# Fitting a helical minibinder to a nuclear transport factor 2 family protein

The chemical problem at this site was to cover a surface that mixed acidic side chains, small hydrophobic patches and exposed backbone. A binder had to bury the nonpolar parts without leaving the neighboring polar groups short of partners. The target was a nuclear transport factor 2 family protein from Microbacteriaceae, possibly a single domain of it, and the binder was an 82-residue minibinder. The structures and binding outcomes described here were all predicted by computation, not measured.

Target sequence: MSNETDAAEIWANQQDMYVGFETSNRARTDQYIHADCTIWDSGNWSMVIGLDGLNAIRAARPADDDQPKVLSLTAHDPVTDVWGDIAVLRHYATVVFEGDTPDELLRNTGVWQREPEGWRLIHNQEQRSWE

Starting binder sequence: MSRSSESREERLEEAAEEIERLFERLEEQLENKAREFREQYSEAVKEGNDKLAERAYQQFEDKVSYLIEWFMRRVEKILEKA

The two are predicted to dock like this:
Amino acid sequence: MSNETDAAEIWANQQDMYVGFETSNRARTDQYIHADCTIWDSGNWSMVIGLDGLNAIRAARPADDDQPKVLSLTAHDPVTDVWGDIAVLRHYATVVFEGDTPDELLRNTGVWQREPEGWRLIHNQEQRSWE
Amino acid sequence: MSRSSESREERLEEAAEEIERLFERLEEQLENKAREFREQYSEAVKEGNDKLAERAYQQFEDKVSYLIEWFMRRVEKILEKA
């Protein structure tokens, strides 16, 4: 398997996670997240530890009726390095919201690990453009 | 005199303008999804990877379907208020 093929698969996985995000389908997103994945989320200073930590964050937020709804996420300009069973994917994303909420511009760095059933995310850092 | 016919015409014109702005927003997002698709699909074809090409198309279809459903729901809501 070439590094270019691996990079394309990782990007396809990332895009599938974003389909899950855009359509509010957490199961679709979470299939690519390693159970022990660590996350520095743009809205949370503390590192999220594992899927359990991620679900705790989600339980605290989705009930807020004042939060703007995501209309679309467009991800672009991936740069991927593959070293055997570990890869780093960096990319940009633009989140467009319903209503008058301004677009959100993001940088994203993900560390991916090759598993028997495919590549899974083991660490992710998301950064807003103004940070 | 009843002003309902003039008021209805004003409401319908405002609804049409709102729908037009909504459609422009939809067009922009559809162009973004087409660009994403083209990038992924062209890479898959270059590699001869049918599975990856199929994934690119599936993701594009899902994103576009969601946007169209959103647009139609918003149009219906706008017309109900008109």
């Amino acid at each position: 398997m070439s590094n270019e093929t691996d990079a394309a698969e990782i990007w396809a996985n990332q895009q599938d996670m974003y389909v899950g995000f855009e359509t509010s389908n957490r199961a679709r997103t979470d299939q690519y997240i390693h159970a022990d994945c660590t996350i520095w989320d743009s809205g949370n200073w503390s590192m999220v530890i594992g899927l359990d930590g991620l679900n705790a964050i989600r339980a605290a937020r989705p009930a807020d009726d004042d939060q703007p709804k995501v209309l679309s996420l467009t991800a672009h300009d991936p740069v991927t390095d593959v070293w055997g069973d570990i890869a780093v994917l960096r990319h940009y994303a633009t989140v467009v919201f319903e209503g008058d909420t301004p677009d959100e511009l993001l940088r994203n760095t993900g560390v991916w690990q090759r598993e028997p059933e495919g590549w899974r995310l083991i660490h992710n850092q998301e950064q807003r453009s103004w940070e | 005199m009843s002003r309902s016919s003039e008021s209805r015409e004003e409401r319908l014109e405002e609804a049409a303008e709102e729908i037009e702005r909504l459609f422009e927003r939809l067009e922009e997002q559809l162009e973004n999804k087409a660009r994403e698709f083209r990038e992924q699909y062209s890479e898959a074809v270059k590699e001869g990877n049918d599975k990856l090409a199929e994934r690119a198309y599936q993701q594009f279809e899902d994103k576009v379907s969601y946007l169209i459903e959103w647009f139609m729901r918003r149009v219906e809501k706008i017309l109900e208020k008109a």

In the starting model, the binder's first helix ran along the target strand carrying Ser72 to Ala75 and reached Glu4 and Thr5 at its far end. The second helix lay against the target's helical surface from Ala8 to Thr23 and also touched Leu71. Each mutant was compared with the parent sequence, meaning the best design up to that point.

## Lys33Arg

Lys33Arg sharply reduced predicted binding. In the first helix, binder Lys33 had formed a salt bridge with target Glu22 and hydrogen bonds to Ser72 and the Leu73 backbone. Arginine kept the salt bridge but traded those hydrogen bonds for one to Thr74. Binder Gln29, Asn32 and Glu36 also lost contacts along the same strand. Positive charge was evidently not enough, and the larger guanidinium group may have fitted poorly where a compact ammonium group had sat.

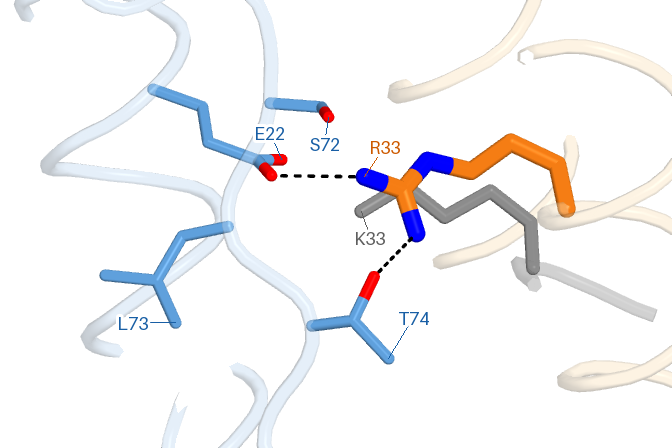
Lys33Arg is shown near Glu22, Ser72, Leu73 and Thr74, with the old side chain in gray, the new one in orange and target residues in blue. Only one of the repeated predictions is pictured each time, with dashes for its possible hydrogen bonds; the description keeps to bonds found in a majority of the models.

## Arg25Trp

Arg25Trp was predicted to be severely damaging. Binder Arg25, earlier in the first helix, had hydrogen-bonded to the backbone of target Phe97 and Gly99. Tryptophan rested against target Leu71 and Val96 instead, while binder Gln29 lost its contact with Val96 and Leu67 lost Leu71. The ring seemed to displace existing packing while giving up the polar attachment.

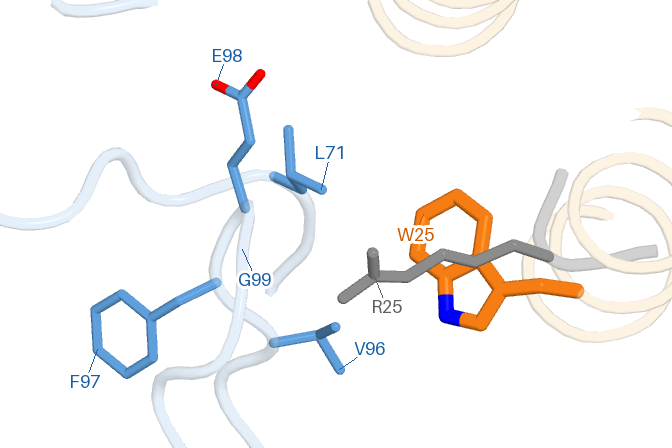
Arg25Trp is shown with target Leu71, Val96, Phe97 and Gly99.

## Gln59Met

With Gln59Met, predicted binding was essentially unchanged. Binder Gln59, in the second helix, had lain against target Gln15, Asp16 and Val19 and hydrogen-bonded to the Ala12 backbone. Methionine preserved the packing without that bond, which suggested that the amide was dispensable. The first helix also lost contacts with target Thr5, Thr74 and Ala75, at no evident net cost. The parent sequence was retained.

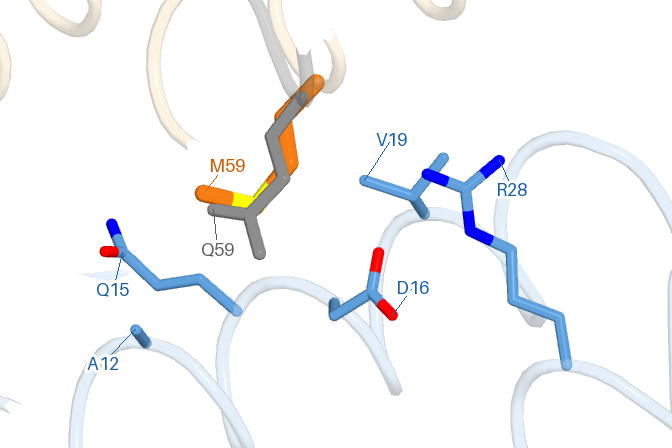
Gln59Met is shown with target Ala12, Gln15, Asp16 and Val19.

## Lys33Gln

Predicted binding fell steeply with Lys33Gln. The mutant could not be placed reliably on the target, so its contacts could not be interpreted. A shorter, neutral amide could not have reproduced the lysine's salt bridge with target Glu22, and may have struggled to reach Ser72 and Leu73.

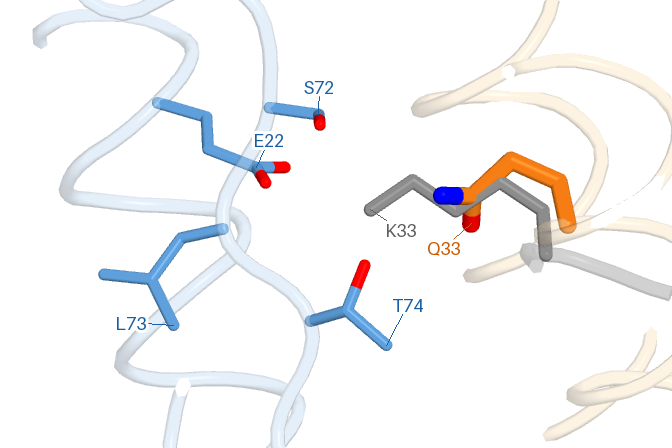
Lys33Gln is shown with target Glu22, Ser72, Leu73 and Thr74.

## Lys63Ala

Lys63Ala reduced predicted binding. From the second helix, binder Lys63 had hydrogen-bonded to target Gln15 and lain against Val19, whereas alanine only grazed Glu22. Binder Lys33 also lost its hydrogen bond to Ser72, and Glu47 its bond to Thr5. A new bond from binder Trp70 to target Glu98 did not compensate. Lysine probably served here through both its hydrocarbon stem and its polar tip.

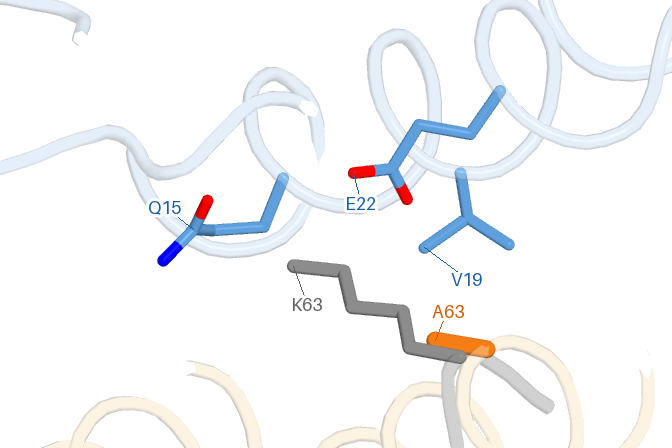
Lys63Ala is shown with target Gln15, Val19 and Glu22.

## Gln59Ile

Gln59Ile improved predicted binding and became the parent sequence. Like methionine, isoleucine gave up the hydrogen bond to the target's Ala12 backbone and kept the packing against Gln15, Asp16 and Val19. This time, binder Lys63 also gained a salt bridge with target Glu22.

Since methionine had brought no benefit, hydrophobicity alone was an inadequate explanation. The stiffer, branched isoleucine may have fitted this shallow surface better and allowed the helix to settle more favorably.

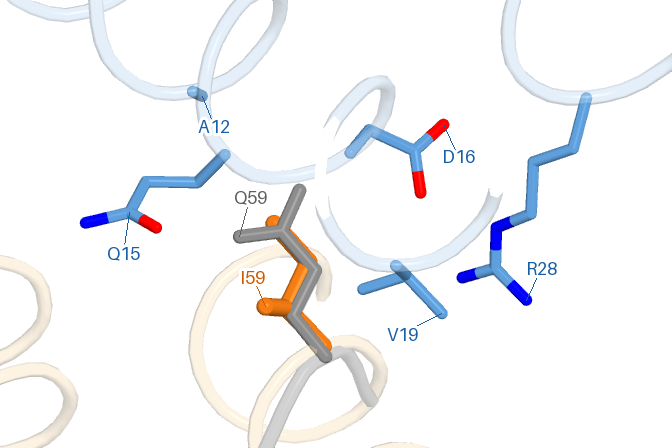
Gln59Ile is shown with target Ala12, Gln15, Asp16 and Val19.

## Asn49Asp

Asn49Asp was predicted to be tolerated, with no gain, and was not kept. Binder residue 49 sat in the loop between the helices, and both side chains merely brushed target Thr5. The added charge was probably too peripheral to matter.

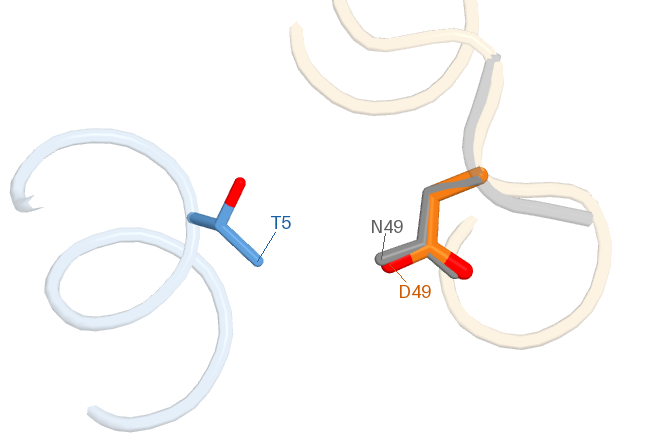
Asn49Asp is shown beside target Thr5.

## Gln40Tyr

Predicted binding was reduced by Gln40Tyr. Both residues lay against target Gln15 from the first helix, so the ring found no additional partner. Elsewhere, binder Ile59 lost its contact with Val19 and Lys63 its salt bridge with Glu22. Binder Arg55 gained a salt bridge with target Asp16, and binder Glu39 hydrogen-bonded to the backbone of target Asp77, at the price of bringing like charges together. These scattered changes suggested that the bulky ring had shifted the binder's seating.

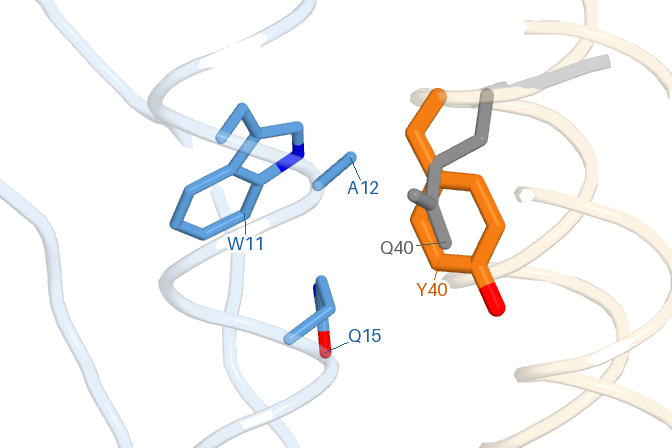
Gln40Tyr is shown with target Trp11, Ala12 and Gln15.

## Asp62Tyr

Asp62Tyr was predicted to be damaging. Binder Asp62, in the second helix, had formed a salt bridge with target Arg28, a basic spot in a largely acidic site. Tyrosine packed against Arg28 and Val19 but could not supply the opposite charge. The ion pair was apparently worth more than the added surface contact.

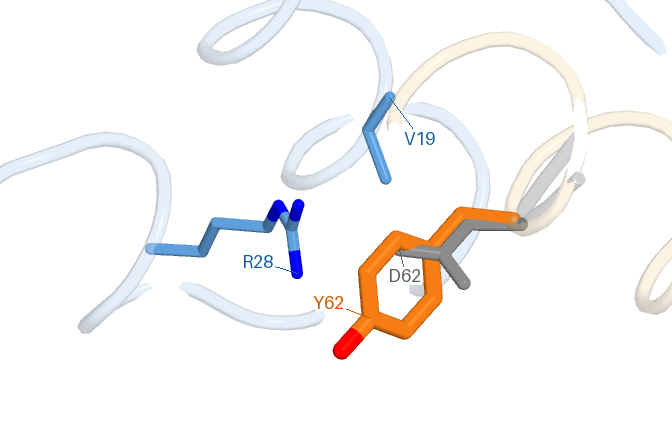
Asp62Tyr is shown with target Val19 and Arg28.

## Tyr66Ala

Tyr66Ala left predicted binding about the same. Binder Tyr66, further along the second helix, had covered target Glu22 and Thr23 and hydrogen-bonded to the Glu22 backbone. Alanine made only a glancing contact with Thr23. Far away, an unfavorable approach between binder Glu43 and target Glu4 also disappeared. The ring seemed to contribute less than its contacts implied, although with nothing gained the parent sequence kept it.

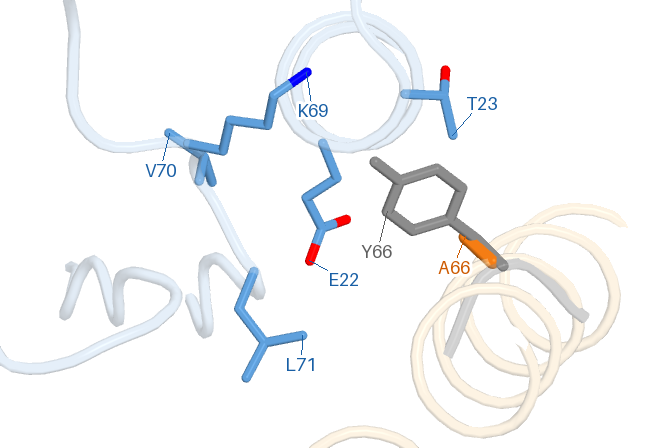
Tyr66Ala is shown with target Glu22, Thr23 and Leu71.

## Tyr66Ile

Tyr66Ile lowered predicted binding. Isoleucine still packed against target Thr23 but lost the tyrosine's contacts with Glu22. Because alanine had been tolerated, that loss was unlikely to be the whole cause. Binder Ile59 also left target Val19, and Lys63 lost its salt bridge with Glu22. Branching close to the backbone may have disturbed the second helix's fit in a way that neither tyrosine nor alanine did.

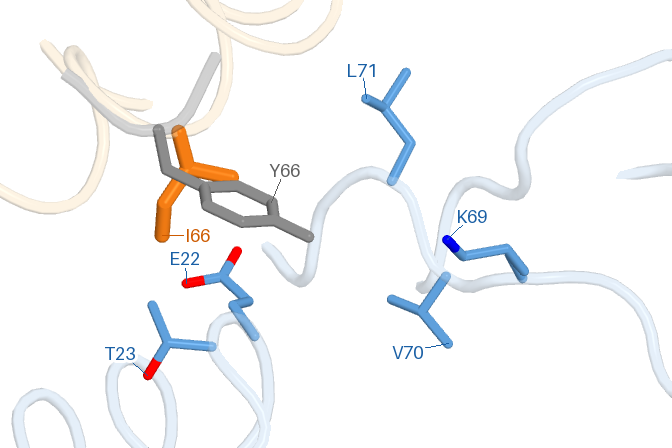
Tyr66Ile is shown with target Glu22, Thr23 and Leu71.

## Glu47Leu

Glu47Leu was predicted to be advantageous and was carried forward alongside Gln59Ile. At the end of the first helix, binder Glu47 had hydrogen-bonded to target Thr5 but had also placed its negative charge near target Glu4. Leucine gave up the hydrogen bond and kept the packing against Glu4. Binder Leu52 gained contact with target Glu9, and Ile59 with Ala12.

Relief of charge repulsion, together with this extra packing, was a plausible explanation. The salt bridge between binder Lys63 and target Glu22 was lost despite the improvement, so it was not a dependable guide to the outcome.

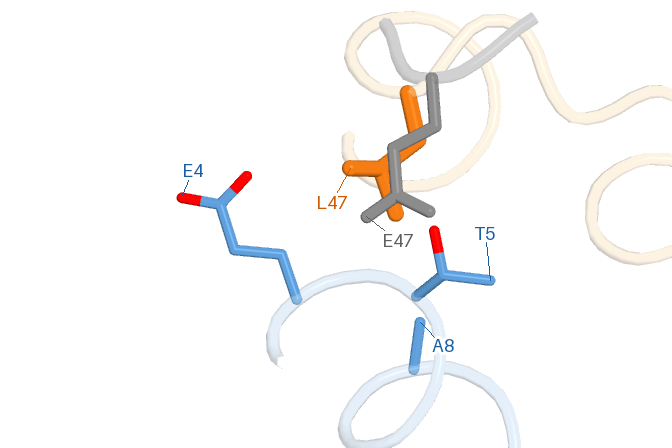
Glu47Leu is shown with target Glu4, Thr5 and Ala8.

## Ser65Ala

Predicted binding was unchanged by Ser65Ala, and the parent sequence stood. Neither side chain at this second-helix position made lasting contact with the target. Alanine generally favors helices more than serine does, but no benefit showed here.

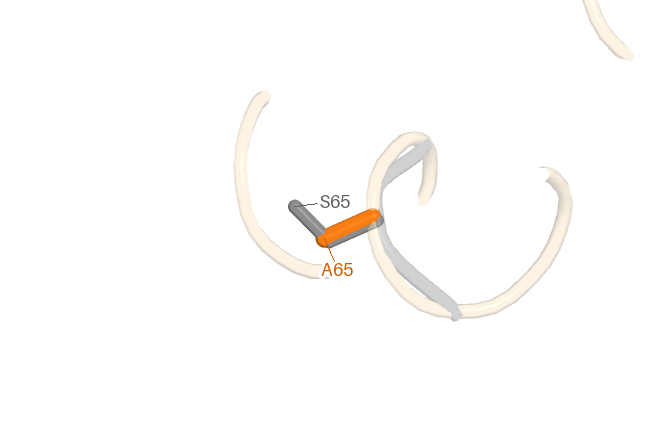
Ser65Ala is shown with no target residue close enough to be drawn.

## Ser2Pro

Ser2Pro had no appreciable effect on predicted binding and was not adopted. The position lay in the binder's N-terminal loop, where neither serine nor proline engaged the target consistently. Restricting the backbone there probably had little bearing on the interface.

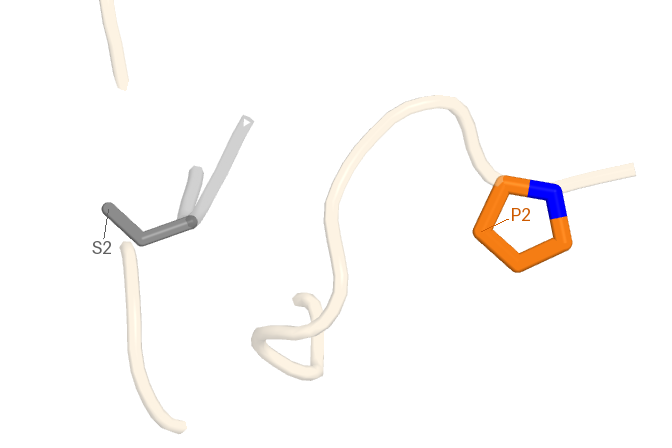
Ser2Pro is shown with the old binder laid onto the new pose and no target residue near enough to be drawn.

## Lys33Tyr

The Lys33Tyr mutant showed reduced predicted binding. Tyrosine replaced the salt bridge to target Glu22 with a hydrogen bond, packed against Ser72 without bonding to it, and lost the Leu73 backbone. Binder Lys63 took over that backbone contact but abandoned target Gln15 and Glu22 in doing so. Together with the arginine and glutamine mutants, this suggested that position 33 depended on lysine's particular combination of charge, reach and small tip.

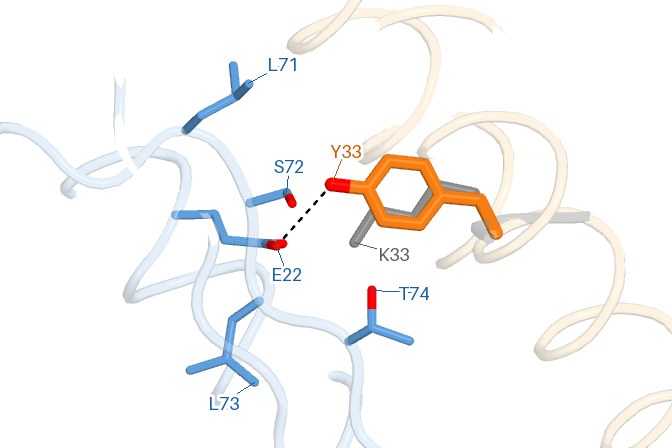
Lys33Tyr is shown with target Glu22, Ser72, Leu73 and Thr74.

## Trp70Lys

Trp70Lys was predicted to be tolerated but offered no advantage. In the parent sequence, binder Trp70 in the second helix had rested on target Leu71 and Glu98 and hydrogen-bonded to the latter. Lysine kept the Leu71 packing and bonded instead to the backbone of target Val70 and Leu71. Binder Gln29 gained contact with Leu71, and Lys63 regained its salt bridge with Glu22. The two arrangements appeared roughly equivalent, and tryptophan was retained.

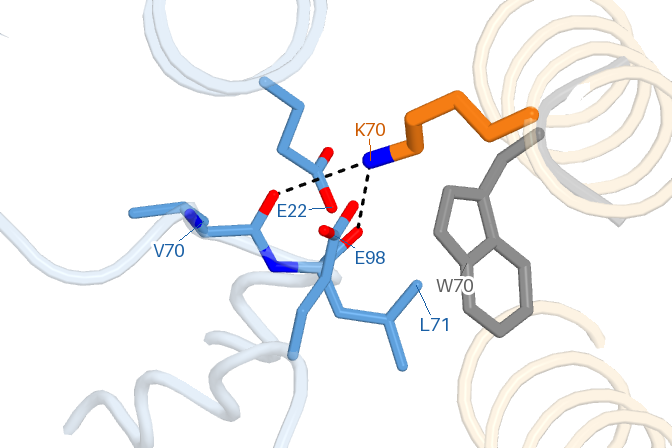
Trp70Lys is shown with target Glu22, Val70, Leu71 and Glu98.

## The resulting design

The best design overall was Glu47Leu + Gln59Ile. Its predicted binding was improved over the starting binder, and its interface was modelled with confidence.

Final binder sequence: MSRSSESREERLEEAAEEIERLFERLEEQLENKAREFREQYSEAVKLGNDKLAERAYQIFEDKVSYLIEWFMRRVEKILEKA

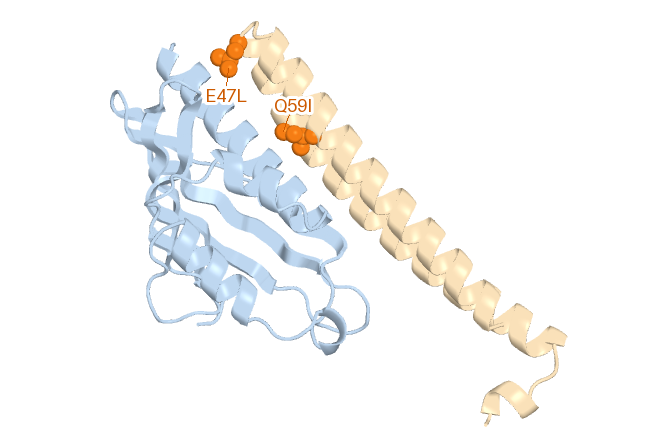
The whole final complex is shown with the target in pale blue, the binder in pale orange and the Glu47Leu and Gln59Ile side chains as orange spheres.

## What the predictions favored at this site

The predictions favored a precisely fitted set of charged binder residues. Lys33 linked target Glu22 to Ser72 and the Leu73 backbone, and none of the replacements tested matched it. Arg25 supplied hydrogen bonding to the target backbone at Phe97, Asp62 paired with target Arg28, and Lys63 spanned target Gln15 and Val19. The last three were each tested against only one alternative.

Around these, the models preferred aliphatic side chains at particular spots: isoleucine at binder position 59, over the target surface from Ala12 to Val19, and leucine at 47, beside target Glu4. Binder position 66 accepted tyrosine or alanine and position 70 tryptophan or lysine, while the mutations at 2, 49 and 65 made little difference.

The choices to avoid, according to the predictions, were any of the tested substitutes for Lys33, aromatic rings at binder positions 25, 40 and 62, truncation of Lys63, isoleucine at 66, and an acidic side chain at 47 facing the target's Glu4.